Scientist: Which surface of the bacterial general stress protein CsbD does this antibody Fv cover?

The target is: MDKNIFKGKWNQLKGESKKKWSKLTDDDLQSIDGDRDKLVGKIQERYGKERDEAEKEVNTWESEQNR

The starting design is: VH: QVQLPESGPRLVKPSETLSLTCSVSGESISISGHYWTWIRQHPGKGLEWIGNIFYSGYTNYSPSLKTRLTISIDTSKNQFYLRLNSATAADTAVYYCARLKLIEYSSSYYGTGMDVWGQGTTVTVSS VL: DIVMTQSPLSLPVTPGEPASISCRSSQSLKYSDGSNYLDWYLQKPGQSPQLLIYLASKRFSGVPDRFSGSGSGTYFTLKISRVEAEDVGVYYCMQSRRRPYTFGQGTKVEIK

Computed backbone of the complex, before any changes:
């Protein structure tokens, strides 16, 4: 998903992201504030995933949001 | 101050298991954003990444060692461990534990760095 | 695996002179956010490695400002503006862009 599109859709995506990654806190979601790169970083922090894996999960999840 | 002393037998016989302990002091091992890492340095050579573990038990292994390698963690003892089965002379090295820290540089940027290292322990694999 | 190649492998220096070490990766170390996952480490004689630079250009806390990192993609440089006697040791670049994480061969910096 384009970073500008992701940012513009964040209010819609925020609830779905917490469902997918339940270890994300409300403070994490506020800090992300539509920044896709920050979402990837918070997934790394909370789940111990490396950047490649976290980015792959976000890519897959984004494709699921269009379905 | 965070310290990461390594411990374990210094001499291992071929075909036996190389086992090391890293004892974390100065902070809890159960901290988000920290990856507990094993690195080794062969005689007269450079550094080799072995693998790491997150406090949840999630592991990442070097593919070249994966079939012989187990990294584990005990949060109650504040320790993580290296086991390398079927040791050979090629496993002779100085072994380091290190903390790979997820570093938030700015509001949108994250990096990583091994910011704390143990002092290293020499393991020799020999008859 | 991403291969990291350092140059030179040996670097004799005179104190007070600048020094430069290069590191080349077989693949780009750049992520989608524009950052480059390249670290520099120093291993002083008889010591464990210590972090100098992360994200190609960010000095780690407590590292003197005579150390600077630059570069992007596949080519990176560590510079020491004025070498001091305490700067001797082996310098390693490392990539954390893709597993397995890999180091350069090291550059031995020593006083002439």
């Amino acid at each position: 998903m384009d970073k500008n599109i992701f940012k513009g859709k964040w209010n819609q995506l925020k609830g779905e992201s917490k469902k997918k990654w339940s270890k994300l806190t409300d403070d994490d979601l506020q800090s992300i504030d539509g920044d896709r790169d920050k979402l990837v970083g918070k997934i790394q922090e909370r789940y111990g995933k490396e950047r490649d894996e976290a980015e792959k999960e976000v890519n897959t999840w984004e494709s699921e949001q269009n379905r | 101050q965070v310290q990461l002393p390594e411990s374990g037998p210094r001499l291992v016989k071929p075909s036996e298991t190389l086992s090391l302990t890293c004892s974390v002091s100065g902070e809890s091992i159960s901290i988000s954003g920290h990856y507990w890492t094993w690195i080794r340095q062969h005689p007269g050579k450079g550094l080799e990444w072995i693998g790491n573990i997150f406090y949840s038990g999630y592991t990442n292994y070097s593919p070249s060692l994966k079939t012989r390698l187990t990294i584990s963690i005990d949060t109650s003892k504040n320790q993580f461990y290296l086991r390398l089965n079927s040791a050979t002379a090629a496993d002779t090295a100085v072994y380091y534990c290190a903390r790979l820290k997820l570093i938030e540089y700015s509001s949108s940027y994250y990096g990583t760095g091994m910011d704390v290292w143990g002092q290293g322990t020499t393991v020799t694999v020999s008859s | 695996d991403i291969v990291m190649t350092q140059s030179p492998l040996s670097l004799p220096v005179t104190p007070g002179e600048p020094a430069s070490i290069s590191c080349r990766s077989s693949q780009s170390l750049k992520y989608s956010d524009g950052s480059n996952y390249l670290d520099w480490y120093l291993q002083k004689p008889g010591q464990s490695p210590q972090l100098l630079i992360y994200l190609a250009s960010k000095r780690f806390s407590g590292v003197p400002d005579r150390f600077s990192g630059s570069g992007s993609g596949t080519y990176f440089t560590l510079k020491i503006s004025r070498v001091e006697a305490e700067d001797v040791g082996v310098y390693y670049c490392m990539q954390s862009r893709r597993r397995p994480y890999t180091f350069g061969q090291g550059t031995k910096v020593e006083i002439k």

Colleague: Mainly two helices and the loop between them. Gly48 offers a packing surface, while Glu50, Asp52, Glu53 and Glu55 form an acidic patch around Arg51. Target residues have no prefix; H: and L: mark the binder's heavy and light chains, each numbered sequentially. All structures and outcomes here are computed predictions, not measurements.

Scientist: Can the H:F54R, H:S107G mutant out-bind the starting design?

Colleague: No, it is predicted to fall short. Originally, H:Phe54 rests against Tyr47 and Gly48, and the backbone of H:Ser107 hydrogen-bonds to Lys38. The mutant cannot be placed reliably, so neither replacement can be singled out. The starting design remains the parent sequence, meaning the best so far.

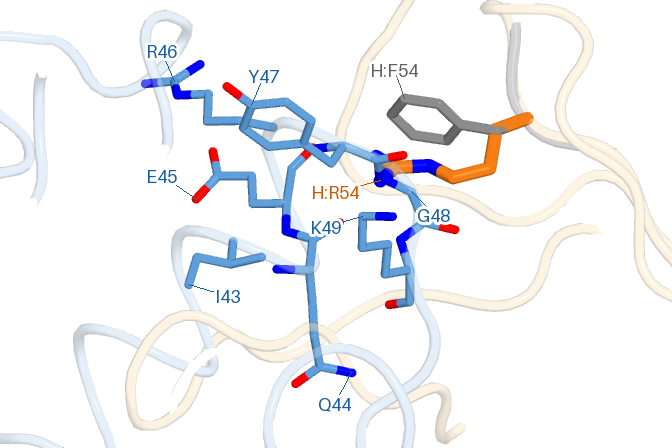
H:F54R near Tyr47 and Gly48, with the old side chain gray, the new one orange and target residues blue. Here and below, any dashes link polar atoms that lie close in one sampled model; only those that persist from model to model count as bonds in the text.

Scientist: Is binding tighter or looser with H:F54I, H:Y58N and H:Y110R?

Colleague: Neither; predicted affinity is about level. H:Ile54 preserves the loop packing. H:Asn58 trades contacts with Gly48, Lys49 and Glu53 for hydrogen bonds to Lys23 and the Tyr47 backbone. H:Arg110 leaves Gly41 to pair with Glu45, but sits near positive Lys42. Gains and losses may cancel.

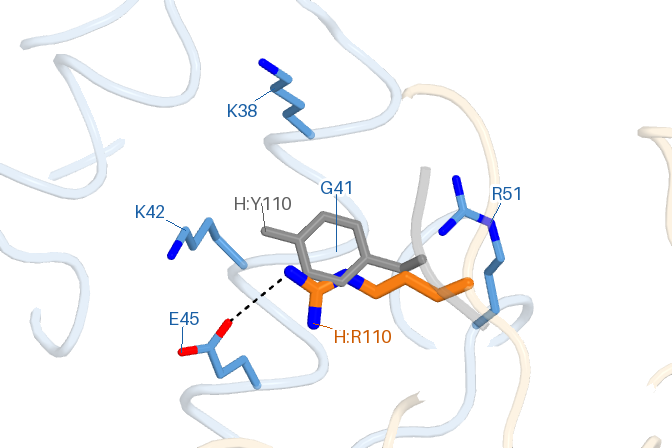
H:Y110R with Gly41, Lys42 and Glu45.

Scientist: Are H:N60Y, H:E104N and L:Y31G favourable together?

Colleague: Neutral, by prediction. H:Tyr60 packs against Glu50 and bonds to its backbone, where asparagine only grazes the target. H:104 makes no lasting contact either way. Removing the L:Tyr31 ring sacrifices contacts with Arg51, Asp52 and Glu55, perhaps offsetting the gain.

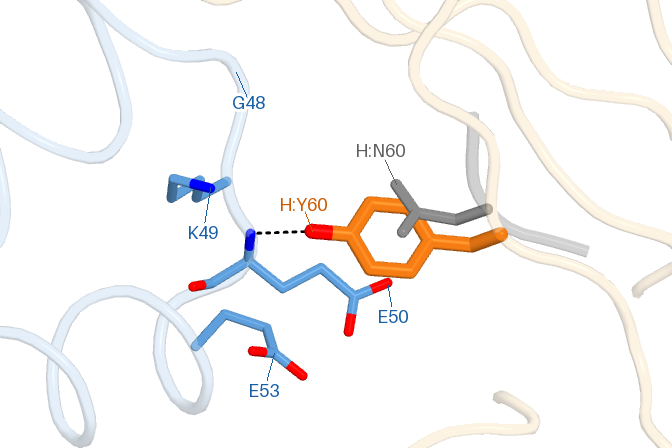
H:N60Y with Glu50 and Glu53.

Scientist: Can H:Y35D with L:S32F beat the parent sequence?

Colleague: No, modelled binding is weaker. H:Tyr35 normally lies on the loop and bonds to the Gln44 and Lys49 backbones, while L:Ser32 bonds to Lys3 and Glu55. No dependable structure emerges, but aspartate lacks tyrosine's reach, and phenylalanine lacks serine's hydroxyl.

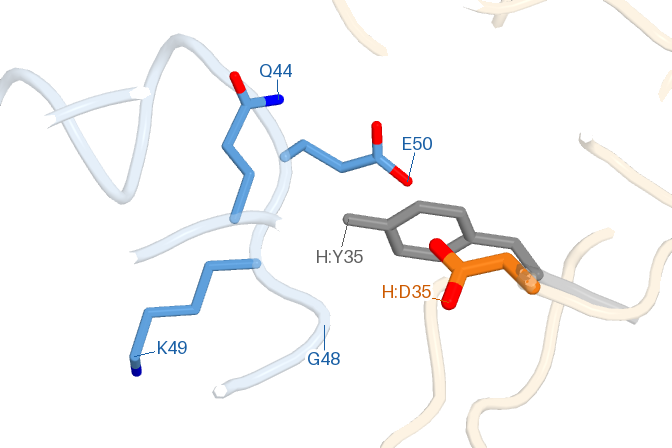
H:Y35D with Gln44, Gly48 and Lys49.

Scientist: Do H:Y110L, L:Y31F and L:Y101P tighten or loosen binding?

Colleague: They are predicted to loosen it. The three tyrosines touch Gly41, the Asp52 region and Glu50, respectively. The mutant's placement is uncertain, though neither light-chain replacement can supply the hydroxyl for bonding to those acids.

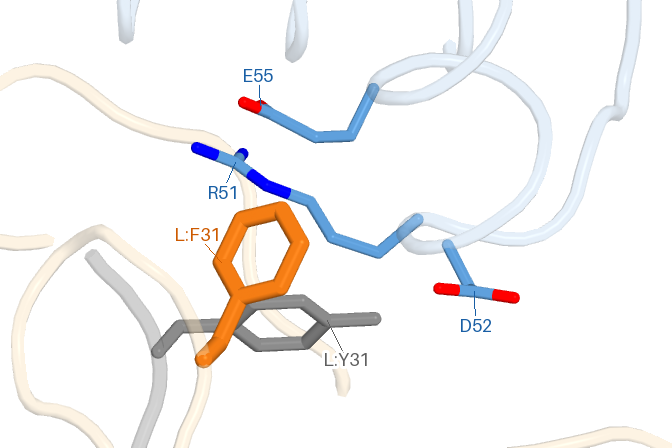
L:Y31F with Arg51, Asp52 and Glu55.

Scientist: Is combining H:Y58R, H:L102Y and L:Y101I favourable?

Colleague: No, it is computed to be unfavourable. In the parent sequence, H:Tyr58 bonds to Glu53, H:Leu102 fits against Gln44 and Glu45, and L:Tyr101 bonds to Glu50. Isoleucine cannot keep that last bond, but without a trustworthy structure the cause stays open.

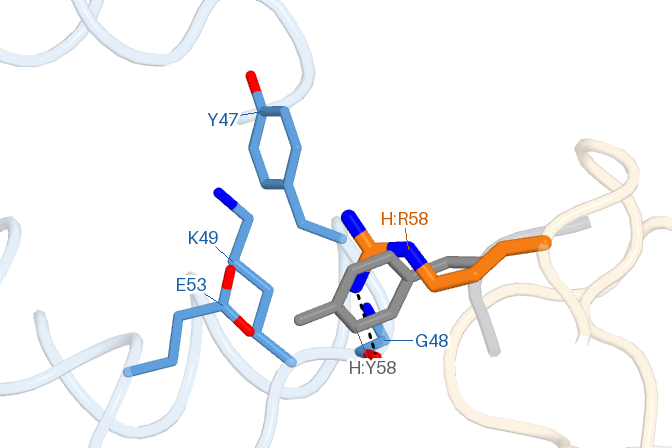
H:Y58R with Gly48, Lys49 and Glu53.

Scientist: Can H:L102Y, L:R97P and L:R99T outdo the parent sequence?

Colleague: No, expected binding falls short. The replacements remove the charges that pair L:Arg97 with Asp52 and L:Arg99 with Glu50 and Glu53. That plausibly hurts, although the new arrangement is unresolved and the bulkier H:Tyr102 could contribute.

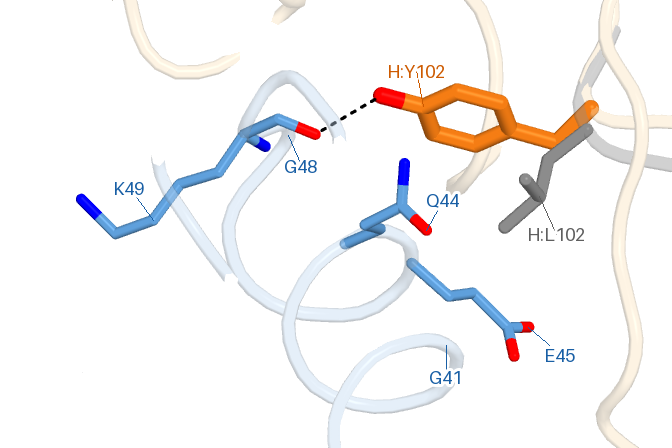
H:L102Y with Gln44 and Glu45.

Scientist: Is the H:Y58R, H:Y110N, L:D33N mutant tighter or looser?

Colleague: Neither, in the predictions. H:Arg58 exchanges loop packing for a salt bridge to Glu53, and H:Asn110 loses the Gly41 contact. Neutralising L:Asp33 should ease repulsion from Asp37, but also removes its salt bridge to Arg51.

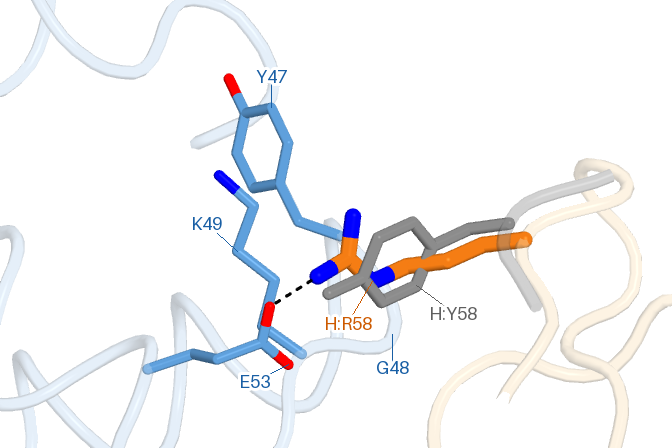
H:Y58R with Tyr47, Gly48, Lys49 and Glu53.

Scientist: Is H:Y58K with L:Y101K a favourable change?

Colleague: Yes, predicted binding improves. Tyrosine hydrogen bonds give way to salt bridges, H:Lys58 with Glu53 and L:Lys101 with Glu50, suggesting that positive charge suits this patch. H:Tyr35 also gains bonds there, and H:Leu100 meets Glu50. Both lysines enter the parent sequence and share the credit.

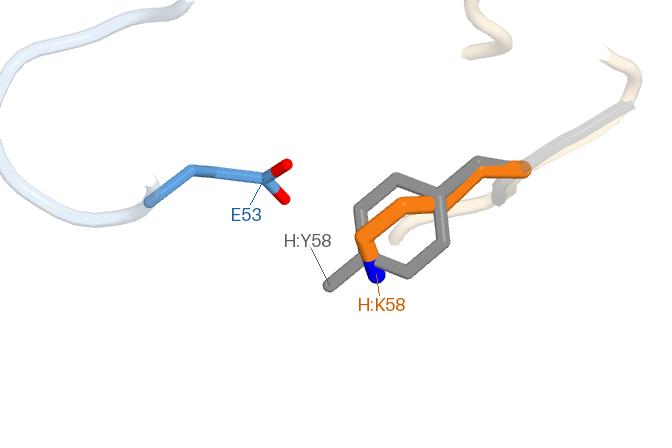
H:Y58K with Glu53.

Scientist: Can L:Y31G, L:S32R and L:R99K improve on that?

Colleague: No, the prediction is a tie. L:Gly31 gives up packing against Arg51, Asp52 and Glu55. L:Arg32 may compensate by pairing with Glu55, though it approaches positive Arg36. L:Lys99 keeps arginine's bridge to Asp52 but loses those to Glu50 and Glu53.

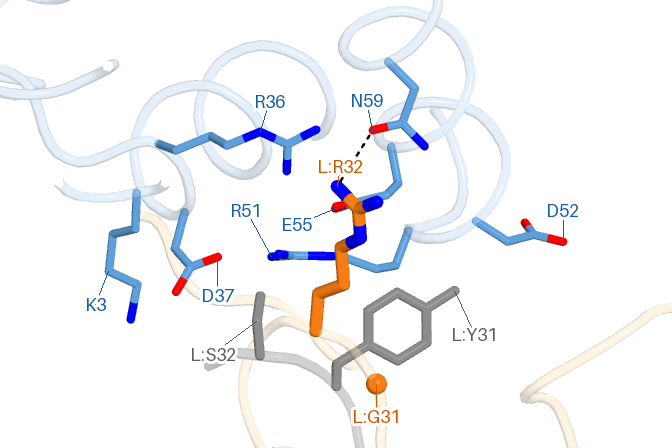
L:S32R and L:Y31G with Arg36, Arg51, Asp52 and Glu55.

Scientist: Is binding tighter or looser with H:Y35H, H:L100V and H:Y110N?

Colleague: Looser, as modelled. H:His35 loses tyrosine's hold on Lys49, Glu50 and Glu53, H:Val100 no longer reaches Glu50, and H:Asn110 leaves Glu45 and merely brushes Arg51. The binder shifts, perhaps because the smaller side chains fill the interface less well.

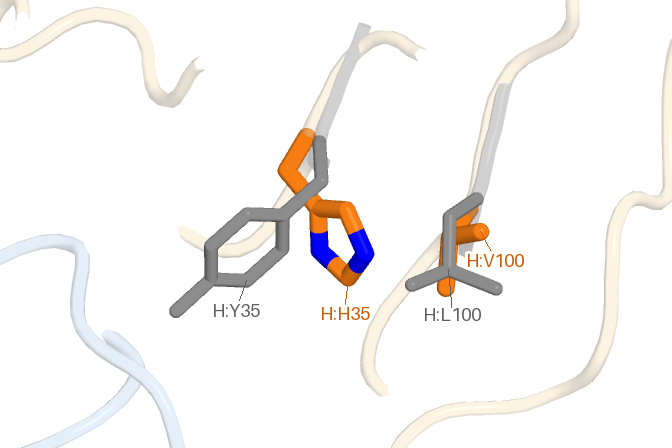
The replacements H:Y35H and H:L100V.

Scientist: Are H:F54H, H:Y110F and L:R99Y favourable?

Colleague: Yes, the combination is predicted to help. H:His54 keeps the Gly48 packing, touches Tyr47 and bonds to the Glu45 backbone, which a phenylalanine ring cannot do. H:Phe110 loses tyrosine's Glu45 contact. L:Tyr99 swaps salt bridges for packing against Glu50 and Asp52, plus a backbone bond to Asp52. The binder also shifts, making credit hard to assign. All three replacements carry forward.

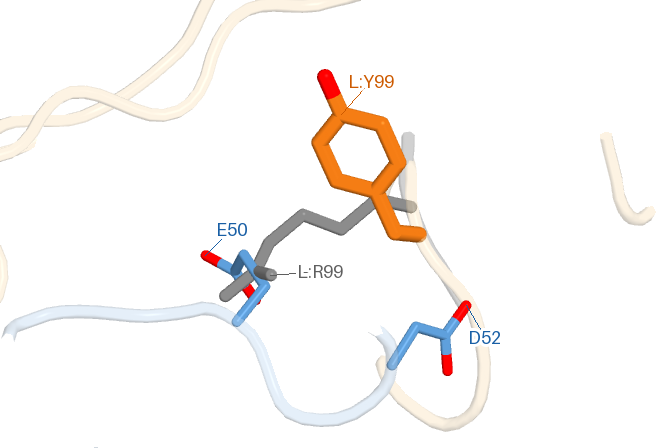
L:R99Y with Glu50 and Asp52.

Scientist: Can the reversions H:H54F, L:Y99R and L:K101Y out-bind this parent sequence?

Colleague: No, they fall short in the predictions. H:Phe54 loses the Glu45 backbone bond, and L:Tyr101 replaces the Glu50 salt bridge with a hydrogen bond and packing. L:Arg99 now pairs with Glu50 in a shifted complex, apparently without making up the difference.

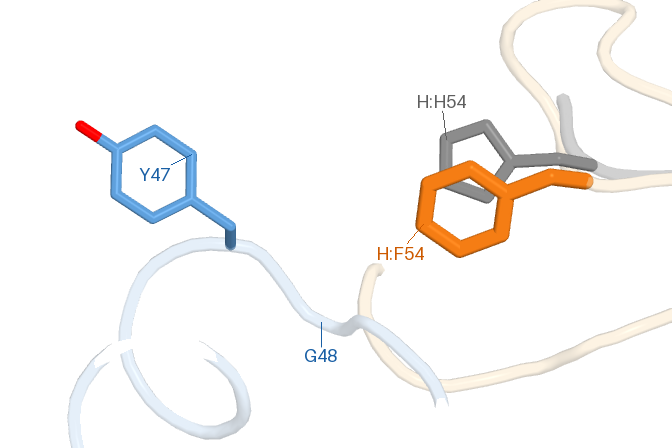
H:H54F with Tyr47 and Gly48.

Scientist: Do H:K58R, L:Y31D and L:R98W tighten or loosen binding?

Colleague: Predicted binding is far looser. L:Asp31 puts negative charge beside Asp52 and Glu55, where tyrosine offers packing and a hydrogen bond. L:Trp98 forfeits the Asp52 salt bridge. H:Arg58 still pairs with Glu53 but lies near positive Lys49. Poorer charge matching probably contributes, and the binder moves.

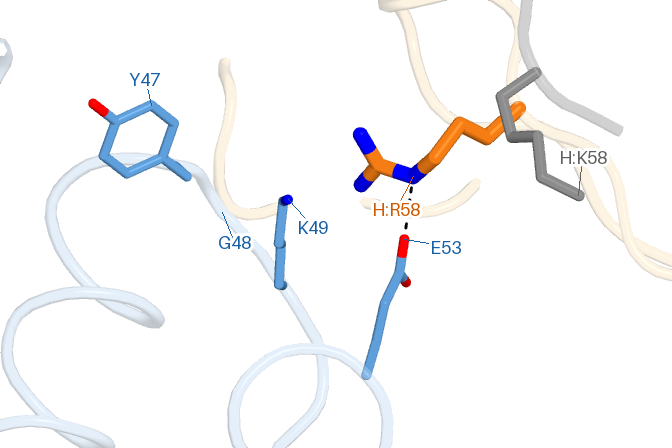
H:K58R with Lys49 and Glu53.

Scientist: Is the set H:Y35H, H:S107M and H:Y109L favourable?

Colleague: No, it is predicted to be strongly unfavourable. H:Tyr35 bonds to the Gln44 and Lys49 backbones, H:Tyr109 lies along Gly41, Lys42 and Glu45, and H:Ser107 only skims Asp35 and Lys38. Losing both tyrosines may be costly, but there is no reliable mutant structure to confirm it.

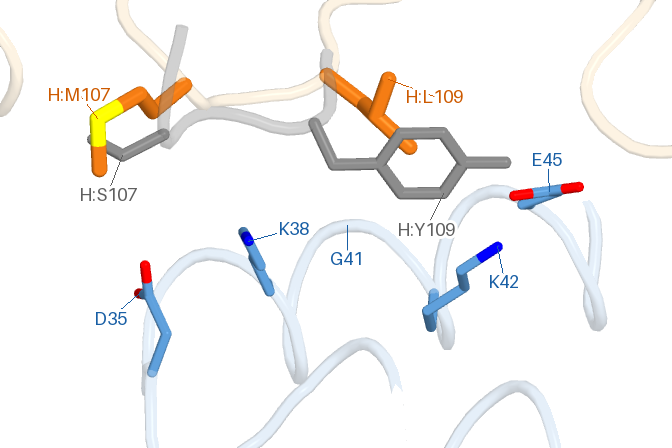
H:Y109L and H:S107M with Lys38, Gly41, Lys42 and Glu45.

Scientist: Can H:N52R, H:H54L and L:S96H beat the parent sequence?

Colleague: No, modelled binding falls far short. The original residues hydrogen-bond to Glu50, the Glu45 backbone and Arg51, respectively, with L:Ser96 using its own backbone. Leucine cannot keep histidine's bond, and the two larger replacements might crowd the interface, though their positions remain uncertain.

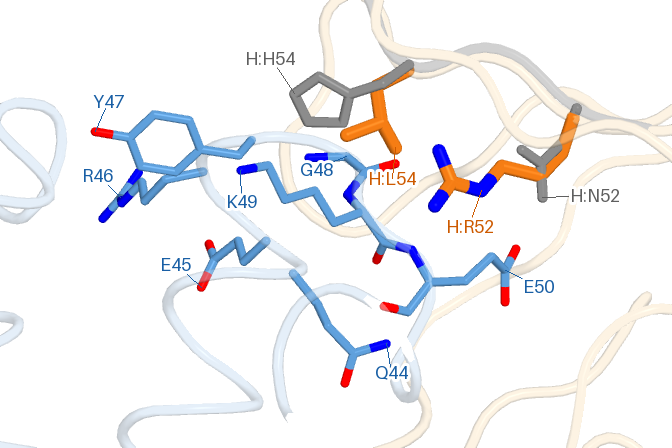
H:H54L and H:N52R with Glu45, Tyr47, Gly48 and Glu50.

Scientist: Is the H:Y35I, L:Y37N, L:Y99R mutant tighter or looser?

Colleague: Tighter, by prediction. H:Ile35 keeps the Gly48 packing without tyrosine's hydrogen bonds, L:Asn37 lets go of Arg51, and L:Arg99 trades packing for a Glu53 salt bridge. The binder resettles, bringing H:Ser32 and H:Leu102 onto Gly48 and H:Leu100 onto Glu50. A compact hydrophobic residue at H:35 may permit this fit, but its effect is not isolated. This becomes the parent sequence.

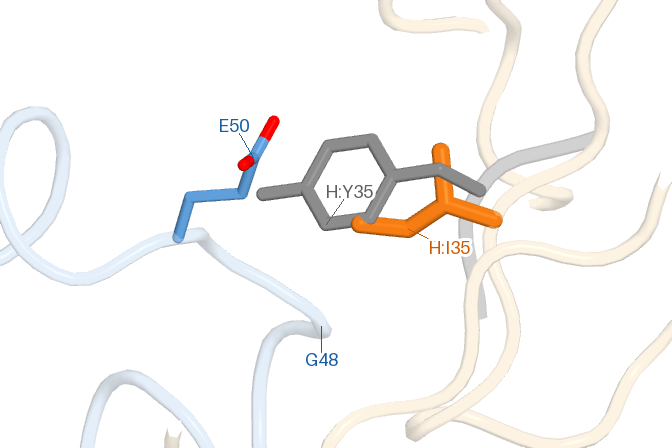
H:Y35I with Gly48 and Glu50.

Scientist: Are H:H54F, H:F110Y and H:G111N favourable?

Colleague: No, expected binding is much weaker. In the parent sequence, H:Phe110 now covers Gly41, Gln44 and Glu45; tyrosine sits against Arg51 instead. H:Asn111 adds a Glu50 contact, and H:Phe54 extends from Gly48 to Lys49 and Glu50. As the binder shifts, H:Ser32 and H:Ile35 lose Gly48, so the new contacts seem to displace better ones.

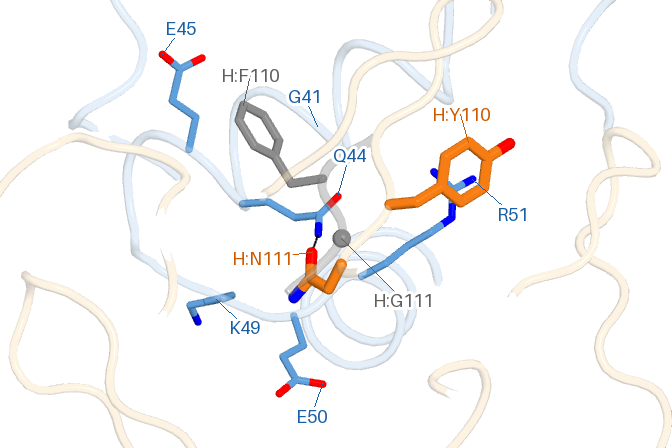
H:F110Y and H:G111N with Gly41, Gln44, Glu45, Glu50 and Arg51.

Scientist: Which design comes out best overall?

Colleague: The one carrying H:Y35I, H:F54H, H:Y58K, H:Y110F, L:Y37N and L:Y101K, with L:Arg99 restored. Its interface is confidently modelled, and its predicted binding is far better than the starting design's.

Its sequence is: VH: QVQLPESGPRLVKPSETLSLTCSVSGESISISGHIWTWIRQHPGKGLEWIGNIHYSGKTNYSPSLKTRLTISIDTSKNQFYLRLNSATAADTAVYYCARLKLIEYSSSYFGTGMDVWGQGTTVTVSS VL: DIVMTQSPLSLPVTPGEPASISCRSSQSLKYSDGSNNLDWYLQKPGQSPQLLIYLASKRFSGVPDRFSGSGSGTYFTLKISRVEAEDVGVYYCMQSRRRPKTFGQGTKVEIK

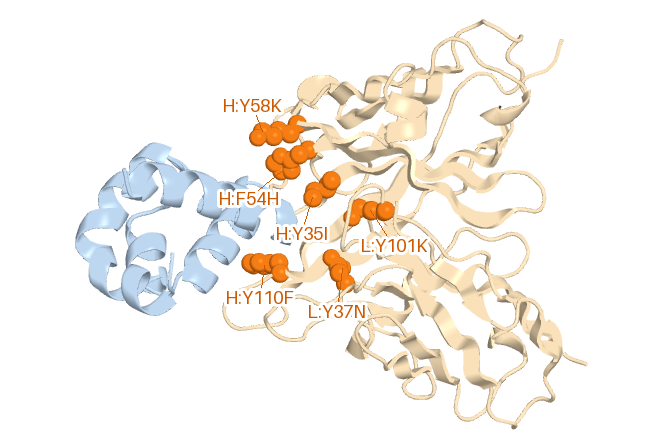
The whole final complex, with the target pale blue, the binder pale orange and side chains that differ from the start as orange spheres.

Scientist: What does this target want from a binder?

Colleague: The predictions favour positive side chains facing the acidic patch: L:Lys101 at Glu50, L:Arg97 at Asp52 and L:Arg99 at Glu53. Beside them, Arg51 takes an acidic partner, L:Asp33, and aromatic packing from L:Tyr31 and H:Tyr109.

They also favour close packing where the target's glycines leave room. H:Ile35, H:His54 and H:Leu102 surround Gly48, H:Ser32 bonds to its backbone, and the H:Phe110 ring covers Gly41, Gln44 and Glu45.

Because the replacements come in groups, the warnings are tentative. The predictions argue against acidic residues at L:31 or H:35, histidine at H:35, tyrosine at H:102, stripping several arginines from the light chain's contact loop, and enlarging H:110 and H:111 together. Added positive charge is no guarantee either: it appears most useful where it reaches an acid without meeting a target lysine or arginine.